Researcher: A tryptophan set in a strand, with its broad aromatic face, stands out at this site on E2 family protein E from Burkholderiales. The binder is a nanobody.

The target sequence is MGPTDLHVERLREREPDLRLQFLPDGSQLISIPNVALPVGWNKPATEVHLVVPLGYPFAQPDCFWADTDLRLSSGALPQNAALSTPIPHMPSQAALWFSWHLQAWNAARDDLLTWLTVIRQRLGQPV

The starting nanobody is DVQLVESGGGLVQPGGSLRLSCAASESIFRLHSMAWYRQGPGEQRELVAVIQTSGTTNYADSVKGRFTISRDNAKNMVYLLMSNLRPEDTAVYYCNRINGGPWGQGTQVTVSS

Predicted complex (target, then binder):
């Protein structure tokens, strides 16, 4: 069992409803339903998609996607987000892309729970 | 559309150097961490080097100390400077964002006497 499989299982223990899908290039798409959102968004929860890249964990996860209709309560698109960047290898699946990055990724220490925490921190700020 | 164009490959003797270039569309390049991958005959594509938007880099153990990844944000370019090349570095080299997506054609590097 490689480190990717171990890290996915750790994530599944915390997010038992996650869905896993192998992408055509061998990377993996993880979809986590019903991620809670604070007041300031147009809905109380979103599905979140993240990619486990080829070369994980030396290649860190980067960016994430949410429901295509996720907006600020004002109706505006959130900061650092776009509708024009689809989930890789899934160009027909509409999604809201977030340009978000963890600067201090440590491949020997960090895992998919680290990345999910960063995602939750971003979504905790409705801007 | 998303486009990636790799160049700079060629035939080189062991111990030689090459500089690979990757031209990426602004939508791919901007705000994405970028990587070089390689694929040898009959092998799976493997990570070679990563460069984050911040400029932070990481390398596969097999190339550490010999390869240098860099990026030029103004030109939407990613580079891989390869030094002290060995026959086992022979592969098609690809660039992409870390998350993947459509792949370019790659550029062939052949290290042979």
């Amino acid at each position: 069992m490689g480190p990717t499989d171990l890290h996915v299982e750790r994530l599944r223990e915390r997010e038992p409803d996650l869905r896993l899908q192998f992408l055509p290039d061998g990377s993996q798409l993880i979809s986590i339903p019903n991620v809670a959102l604070p007041v300031g968004w147009n809905k109380p929860a979103t599905e979140v998609h993240l990619v486990v890249p080829l070369g994980y964990p030396f290649a860190q996860p980067d960016c994430f996607w949410a429901d295509t209709d996720l907006r600020l309560s004002s109706g505006a698109l959130p900061q650092n987000a776009a509708l024009s960047t689809p989930i890789p290898h899934m160009p027909s699946q509409a999604a809201l892309w977030f340009s978000w990055h963890l600067q201090a990724w440590n491949a020997a220490r960090d895992d998919l729970l680290t990345w999910l925490t960063v995602i939750r921190q971003r979504l905790g700020q409705p801007v | 559309d998303v486009q990636l164009v790799e160049s700079g490959g060629g035939l080189v003797q062991p111990g030689g150097s090459l500089r690979l270039s990757c031209a990426a569309s602004e939508s791919i390049f901007r705000l994405h961490s970028m990587a070089w991958y390689r694929q040898g005959p009959g092998e799976q594509r493997e990570l070679v080097a990563v460069i984050q938007t911040s400029g932070t880099t990481n390398y596969a153990d097999s190339v550490k100390g010999r390869f240098t990844i860099s990026r030029d944000n103004a030109k939407n370019m990613v580079y891989l400077l390869m030094s002290n090349l060995r026959p086992e570095d022979t592969a098609v080299y690809y660039c992409n964002r870390i998350n993947g997506g459509p792949w370019g054609q790659g550029t062939q590097v052949t290290v042979s006497s």

Numbering runs sequentially along each chain, not by an antibody scheme. How do the two meet?

Modeller: All structures and outcomes here are computed, so real binding may differ. That tryptophan is the target's Trp97, and the binder's CDR1 rests on it through Leu31 and His32. Binder Ser33 and Asn99 hydrogen-bond with target Asp62, while Ile98 lies against target Pro53 and Gln60. Framework Leu47 covers target Phe58 and Ala59. Each round mutates the incumbent, the best design so far, and is compared with it.

Researcher: What does glycine 101 to serine do in the binder's CDR3?

Modeller: It is strongly disfavored by the calculation. Gly101 only grazes target Asp25, Pro88 and His89, yet with serine the model finds no reliable pose. Such faint contacts explain little; the loop may need glycine's backbone freedom.

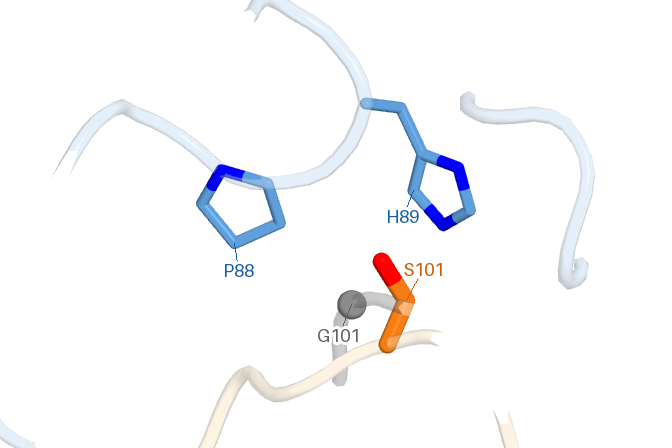
Glycine 101 to serine near target Pro88 and His89, with the old side chain gray, the new one orange and target residues blue. Here and below, any dashes link polar atoms that lie close in one sampled model; the text counts only contacts that most of the models share.

Researcher: And serine 33 to aspartate, in CDR1?

Modeller: That is predicted to impair binding severely. Ser33 makes a backbone hydrogen bond with target Asp62, whereas the variant has no dependable placement. Aspartate is larger and brings negative charge toward another carboxylate, and either could be the trouble.

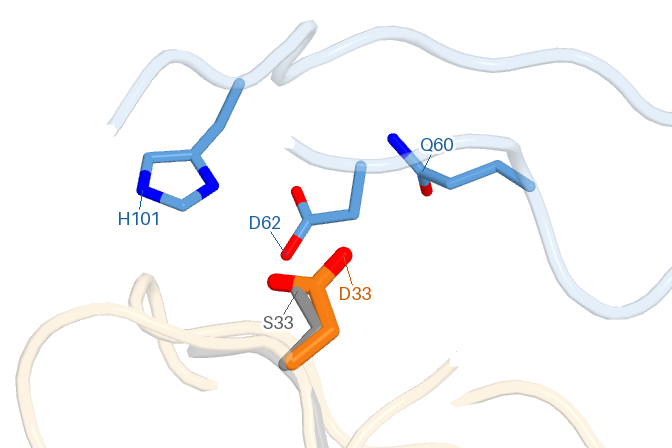
Serine 33 to aspartate, laid onto the earlier pose, with target Gln60, Asp62 and His101.

Researcher: What about serine 33 to alanine with glycine 101 to glutamate?

Modeller: The pair is far inferior by the score. Without a trustworthy pose, neither the bond to target Asp62 nor the light touch on Pro88 can be traced. Alanine removes a hydroxyl and glutamate adds bulk and charge, but their effects cannot be separated.

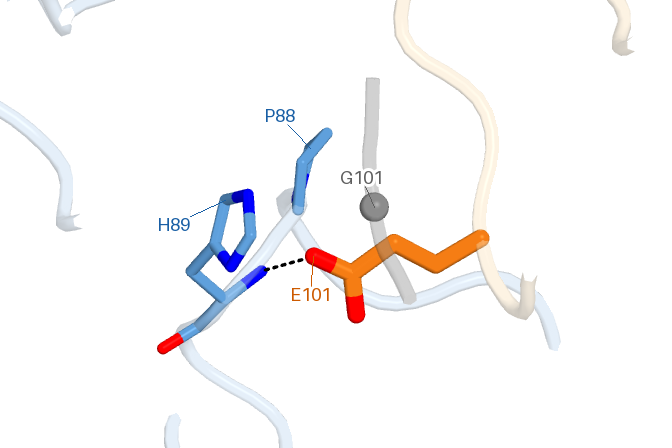
Glycine 101 to glutamate beside target Pro88 and His89.

Researcher: How does isoleucine 98 to valine fare in CDR3?

Modeller: It is predicted to be neutral, so the incumbent stays. Ile98 touches target Pro53 and Gln60; valine, one carbon smaller, keeps only Pro53. A branched hydrophobic side chain seems sufficient even with less reach.

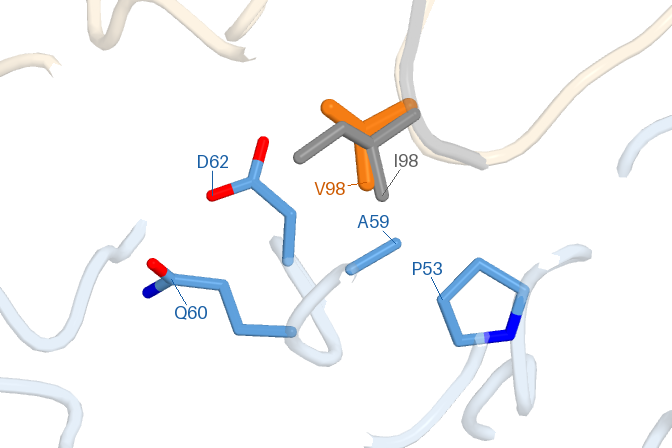
Isoleucine 98 to valine among target Pro53, Ala59, Gln60 and Asp62.

Researcher: Take serine 33 to tyrosine, plus valine 50 to asparagine in CDR2.

Modeller: Together they are expected to reduce affinity sharply. The binder loses its defined position, and with it Ser33's link to target Asp62. Val50 has no steady target contact to lose. Tyrosine could crowd the interface, or asparagine could unsettle the nanobody itself.

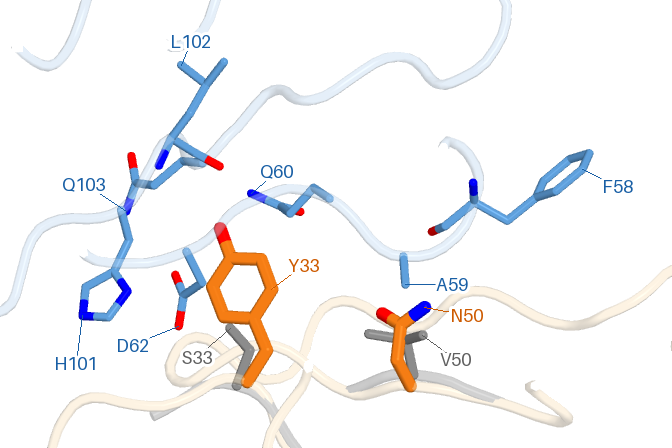
Serine 33 to tyrosine and valine 50 to asparagine, laid onto the earlier pose, near target Phe58, Gln60 and Asp62.

Researcher: Suppose arginine 97 to glutamate accompanies isoleucine 98 to valine.

Modeller: The calculation shows no real preference, and neither is kept. Binder Arg97 brushes target Thr85, Pro86 and Pro88, while glutamate makes no lasting contact. Val98 again holds Pro53, and binder Leu31 loses its packing and backbone bond with target Ser99. Tolerance of a charge reversal suggests that the arginine contributes little.

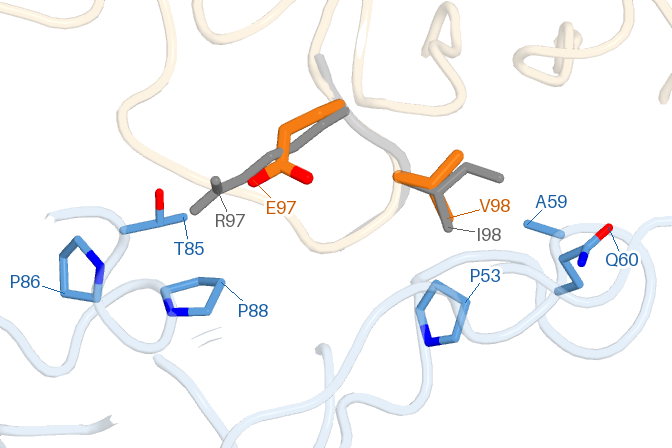
Arginine 97 to glutamate and isoleucine 98 to valine, with target Pro53, Gln60, Thr85 and Pro88.

Researcher: And serine 33 to glutamate with isoleucine 98 to valine?

Modeller: This combination is predicted to be highly deleterious. No convincing pose remains to support the contacts with target Asp62 or Pro53. Because valine alone is neutral, glutamate is the likely cause, echoing aspartate at the same position.

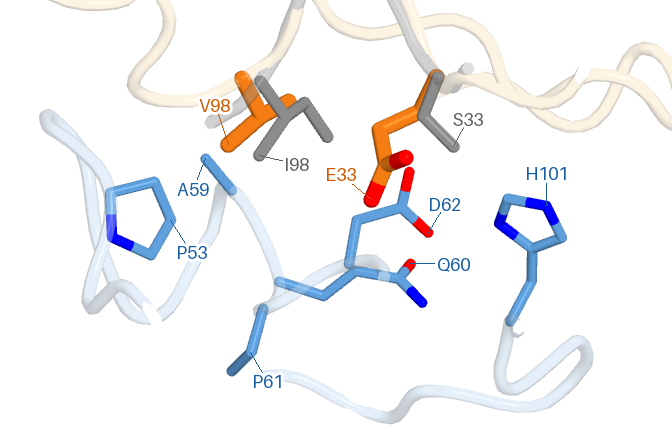
Serine 33 to glutamate and isoleucine 98 to valine, laid onto the earlier pose, near target Pro53, Gln60 and Asp62.

Researcher: What comes of histidine 32 to arginine, in CDR1, with glycine 101 to serine?

Modeller: They are inferior by the score. His32 lies against target Trp97, but the variant's placement is too uncertain to show what arginine does there. Ser101 already unsettles the pose alone, so this says little about position 32.

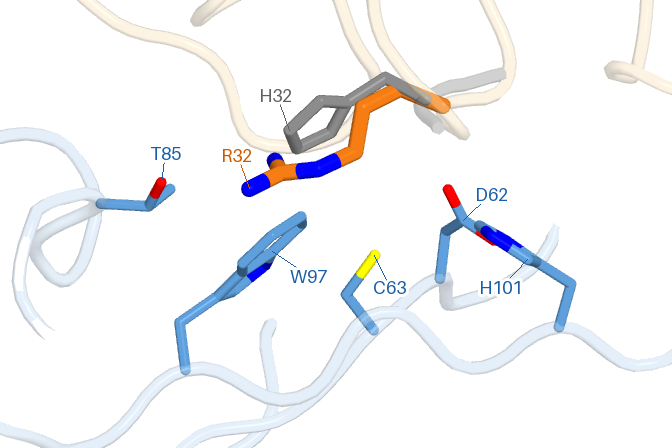
Histidine 32 to arginine, laid onto the earlier pose, near target Asp62, Trp97 and His101.

Researcher: How about threonine 53 to valine, in CDR2?

Modeller: It is predicted to improve binding, and the variant becomes the incumbent. Thr53 hardly reaches target His101, whereas valine packs against it. Exchanging a hydroxyl for a methyl preserves the shape and probably offers the histidine ring a better nonpolar surface.

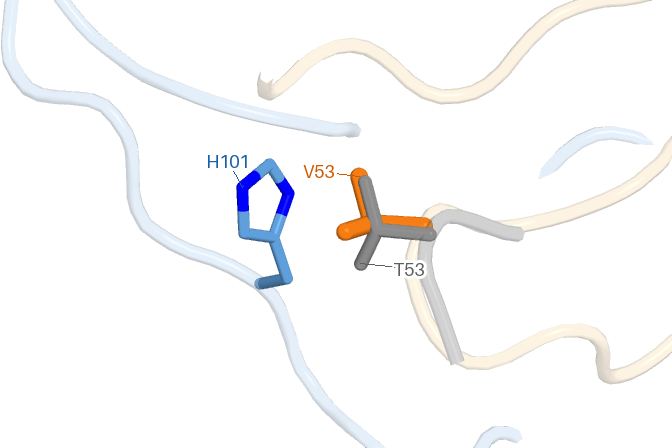
Threonine 53 to valine beside target His101.

Researcher: With Val53 in place, what of serine 33 to lysine and serine 54 to threonine?

Modeller: The calculation disfavors them heavily. In the incumbent, Ser33 bonds to target Asp62 through both backbone and side chain, and CDR2's Ser54 touches target Gln103. The variant has no credible pose. Lysine might seem a natural partner for aspartate, but any attraction fails to rescue this pair.

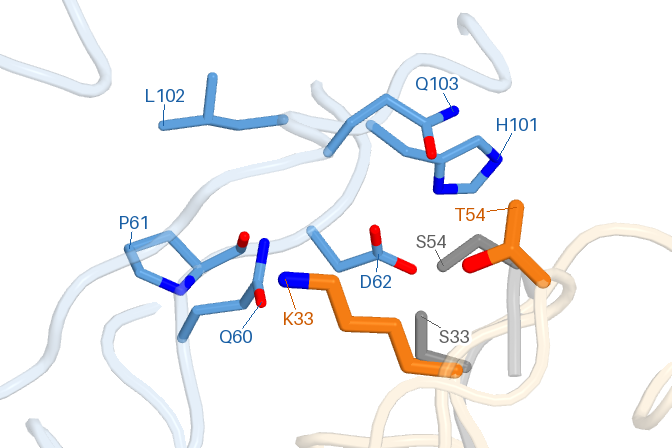
Serine 33 to lysine and serine 54 to threonine, laid onto the earlier pose, with target Asp62, His101 and Gln103.

Researcher: Consider serine 33 to alanine with glycine 100 to phenylalanine, in CDR3.

Modeller: A large drop in affinity is expected, and the docking becomes uncertain. Alanine cannot make serine's side-chain bond to target Asp62, and phenylalanine puts a ring where Gly100 just skims target Asp25 and Pro88. Either could be responsible.

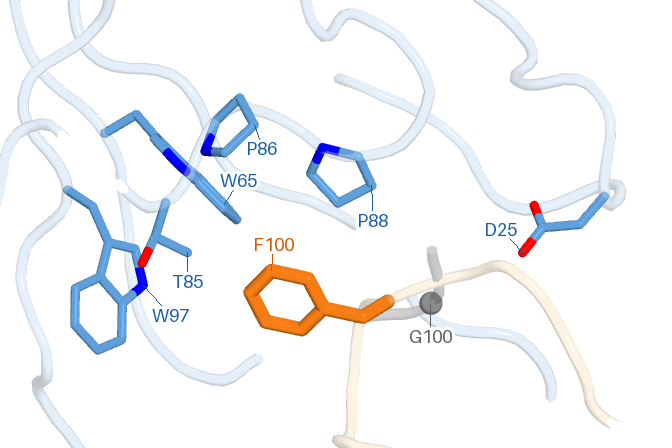
Glycine 100 to phenylalanine among target Asp25, Trp65, Pro88 and Trp97.

Researcher: What follows from isoleucine 98 to leucine with glycine 101 to aspartate?

Modeller: Binding is predicted to be greatly impaired. The incumbent's Ile98 nestles among target Pro53, Ala59, Gln60 and Asp62, but the variant cannot be placed reliably. Leucine branches differently, though losing Gly101, near target Asp25 and His89, could suffice by itself.

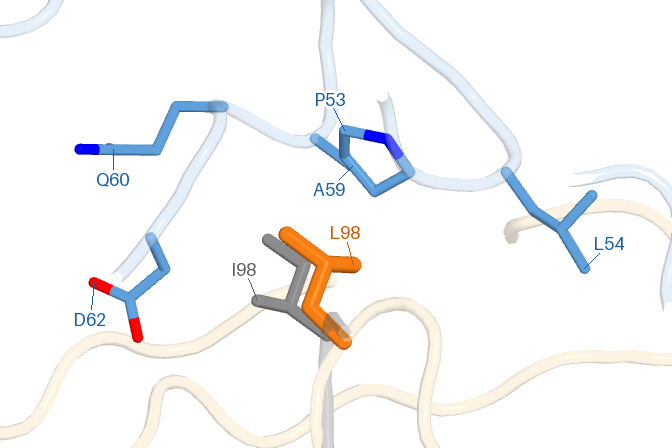
Isoleucine 98 to leucine, laid onto the earlier pose, with target Pro53, Ala59, Gln60 and Asp62.

Researcher: And valine 53 to threonine with glycine 100 to leucine?

Modeller: By the score, that is much inferior. The pose becomes unreliable, taking Val53's contact with target His101 with it. Thr53 merely restores the starting residue, which supports a pose, so suspicion falls on Leu100. That part of CDR3 may lack room for a bulky side chain.

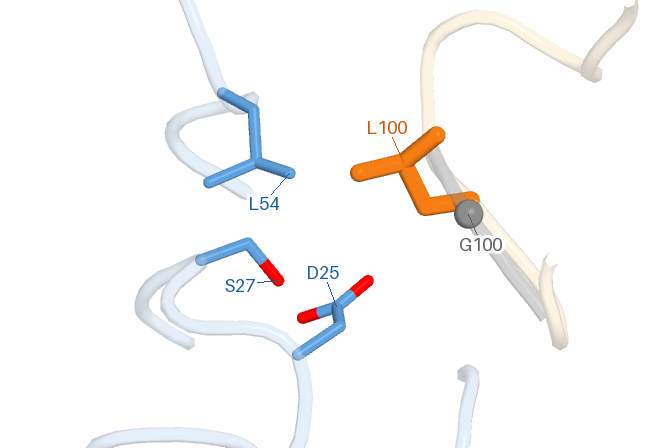
Glycine 100 to leucine near target Asp25, Ser27 and Leu54.

Researcher: What happens with histidine 32 to phenylalanine and asparagine 99 to proline?

Modeller: The calculation strongly favors them, and both pass into the new incumbent. Phe32 keeps histidine's contact with target Trp97, using a more hydrophobic ring. In CDR3, Pro99 gives up asparagine's hydrogen bond to the Asp62 backbone, still packs against target Asp62 and Trp65, and adds Val51. Proline may also stiffen the loop, but neither mutation can be credited alone.

Elsewhere, binder Ile28 reaches Trp97, and the framework engages: Tyr37 bonds to the backbone of target Leu54, and Trp103 to target Asp25. Binder Ser33 loses its backbone bond with Asp62, Asn58 its bond to target Phe58, and Gln52 its packing on Gln60.

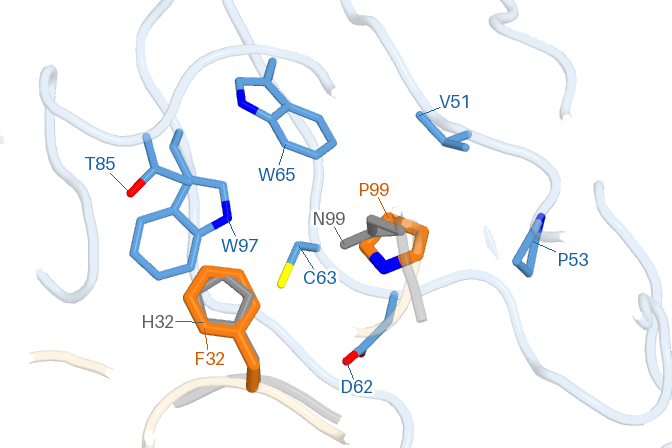
Histidine 32 to phenylalanine and asparagine 99 to proline, with target Val51, Asp62, Trp65 and Trp97.

Researcher: On that background, what about isoleucine 28 to threonine and leucine 31 to proline, both in CDR1?

Modeller: They are predicted to be beneficial, and this design takes over as incumbent. Both positions leave target Trp97: Thr28 has no steady partner, while Pro31 settles against target His101, as Phe32 now does too. Binder Ser33 bonds to target Gln60, and Gln52 switches from Gln60 to the backbone of target Trp105. Binder Val53 lets go of His101, and Leu47 of Ala59. The gain may come from reseating CDR1, with each mutation's share unknown.

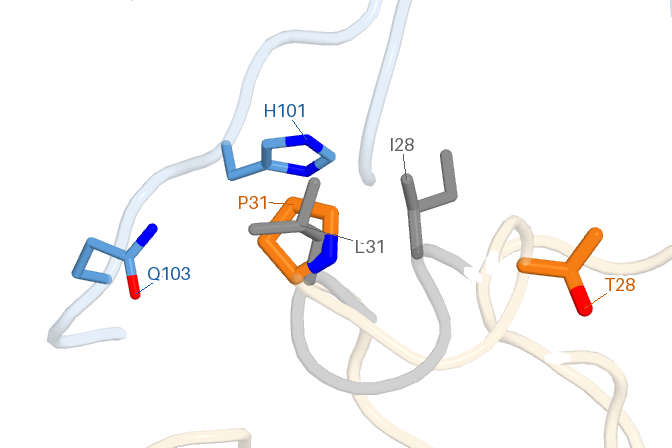
Isoleucine 28 to threonine and leucine 31 to proline, with the old binder laid onto the new pose, near target His101 and Gln103.

Researcher: How do proline 31 to glycine and CDR2's threonine 57 to alanine compare?

Modeller: They are predicted to be markedly deleterious. The pose shifts, and Gly31 makes a backbone bond to target Ser99 in place of proline's packing on His101. Binder Phe32 trades His101 for Thr85, Ser33 trades Gln60 for Asp62, and Leu47 trades Gly55 for Ala59. Position 57 has no steady contact either way, so a loosened CDR1 is a plausible, unproven explanation.

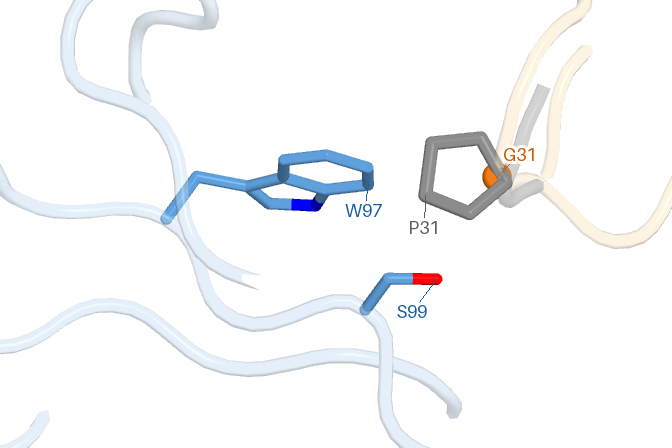
Proline 31 to glycine, with the old binder laid onto the new pose, near target Trp97 and Ser99.

Researcher: What about proline 99 to leucine with glycine 101 to glutamine?

Modeller: These are expected to reduce affinity substantially. Leu99 keeps proline's contacts with target Val51 and Asp62 and adds Trp65, while Gln101 grazes Asp25 as well as His89. Binder Val50 and Ile98 gain packing on Ala59 and Pro53, but Pro31 leaves His101 and Asn58 leaves Phe58. These exchanges do not readily explain so large a drop; the loop's backbone preferences may matter more.

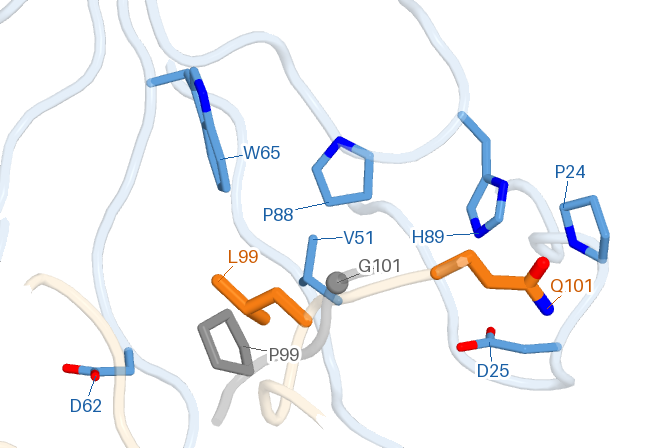
Proline 99 to leucine and glycine 101 to glutamine, with target Val51, Asp62, Trp65 and His89.

Researcher: And proline 31 to leucine with serine 33 to valine?

Modeller: The calculation comes down firmly against them. Pro31's packing on target His101 and Ser33's bond to Gln60 give way to an unresolved pose. Leucine is accommodated at 31 in earlier designs, which casts some suspicion on valine and its lack of a hydroxyl.

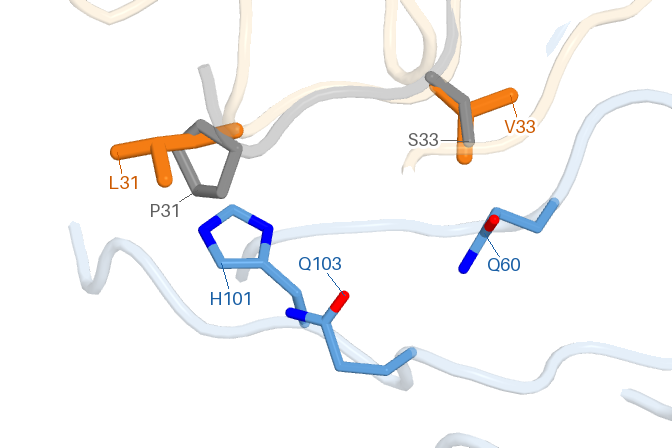
Proline 31 to leucine and serine 33 to valine, laid onto the earlier pose, with target Gln60, His101 and Gln103.

Researcher: What is the effect of isoleucine 98 to aspartate with glycine 100 to lysine?

Modeller: Binding is predicted to suffer badly, and no secure pose emerges. Aspartate replaces hydrophobic packing against target Ala59 and Gln60 with a charge that is costly to bury. Lysine adds a long chain where glycine lightly meets target Pro88. Both may contribute.

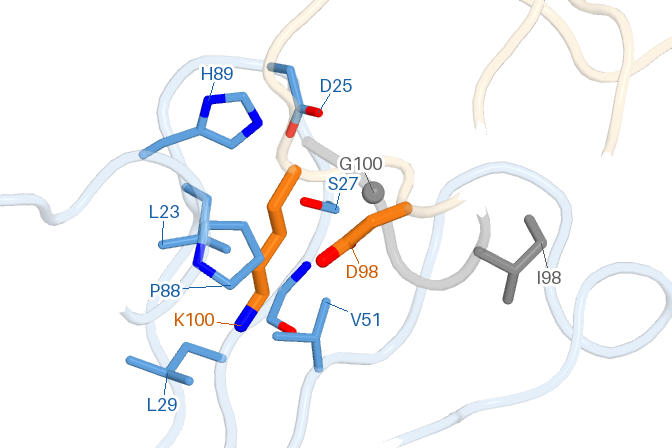
Isoleucine 98 to aspartate and glycine 100 to lysine, laid onto the earlier pose, near target Asp25, Val51 and Pro88.

Researcher: Which design is best overall?

Modeller: The one carrying Thr28, Pro31, Phe32, Val53 and Pro99. It is far superior to the start by the score, and its predicted interface is confident.

Its sequence is DVQLVESGGGLVQPGGSLRLSCAASESTFRPFSMAWYRQGPGEQRELVAVIQVSGTTNYADSVKGRFTISRDNAKNMVYLLMSNLRPEDTAVYYCNRIPGGPWGQGTQVTVSS

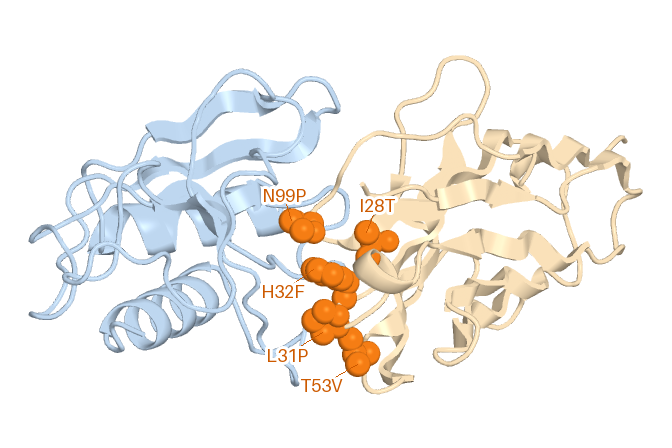
The final complex, with the target pale blue, the binder pale orange and side chains that differ from the start as orange spheres.

Researcher: So what does this target want from a binder?

Modeller: The predictions favor compact nonpolar rings: an aromatic at binder position 32 against target Cys63, Trp97 and His101, proline at 31 against His101, and proline at 99 against Val51 and Asp62. These arrive in pairs of mutations, so their individual worth is uncertain. Position 98 suits a branched hydrophobic residue near target Ala59 and Gln60. Valine is favored at 53, although its His101 contact does not persist.

Around these, binder Ser33 bonds to target Gln60, Gln52 bonds to the Trp105 backbone, and Asn58 rests on Phe58. The framework also carries the modelled interface, with Tyr37 and Trp103 on target Leu54, Trp103 bonding to Asp25, and Leu47 on Gly55 and Phe58.

The predictions favor keeping the small, polar serine at 33, especially avoiding acids there, and leaving glycine at 100 and 101. Every variant replacing one of these three is disfavored, though most carry a second mutation. Even a glycine that scarcely meets the target may be needed to shape the loop that does.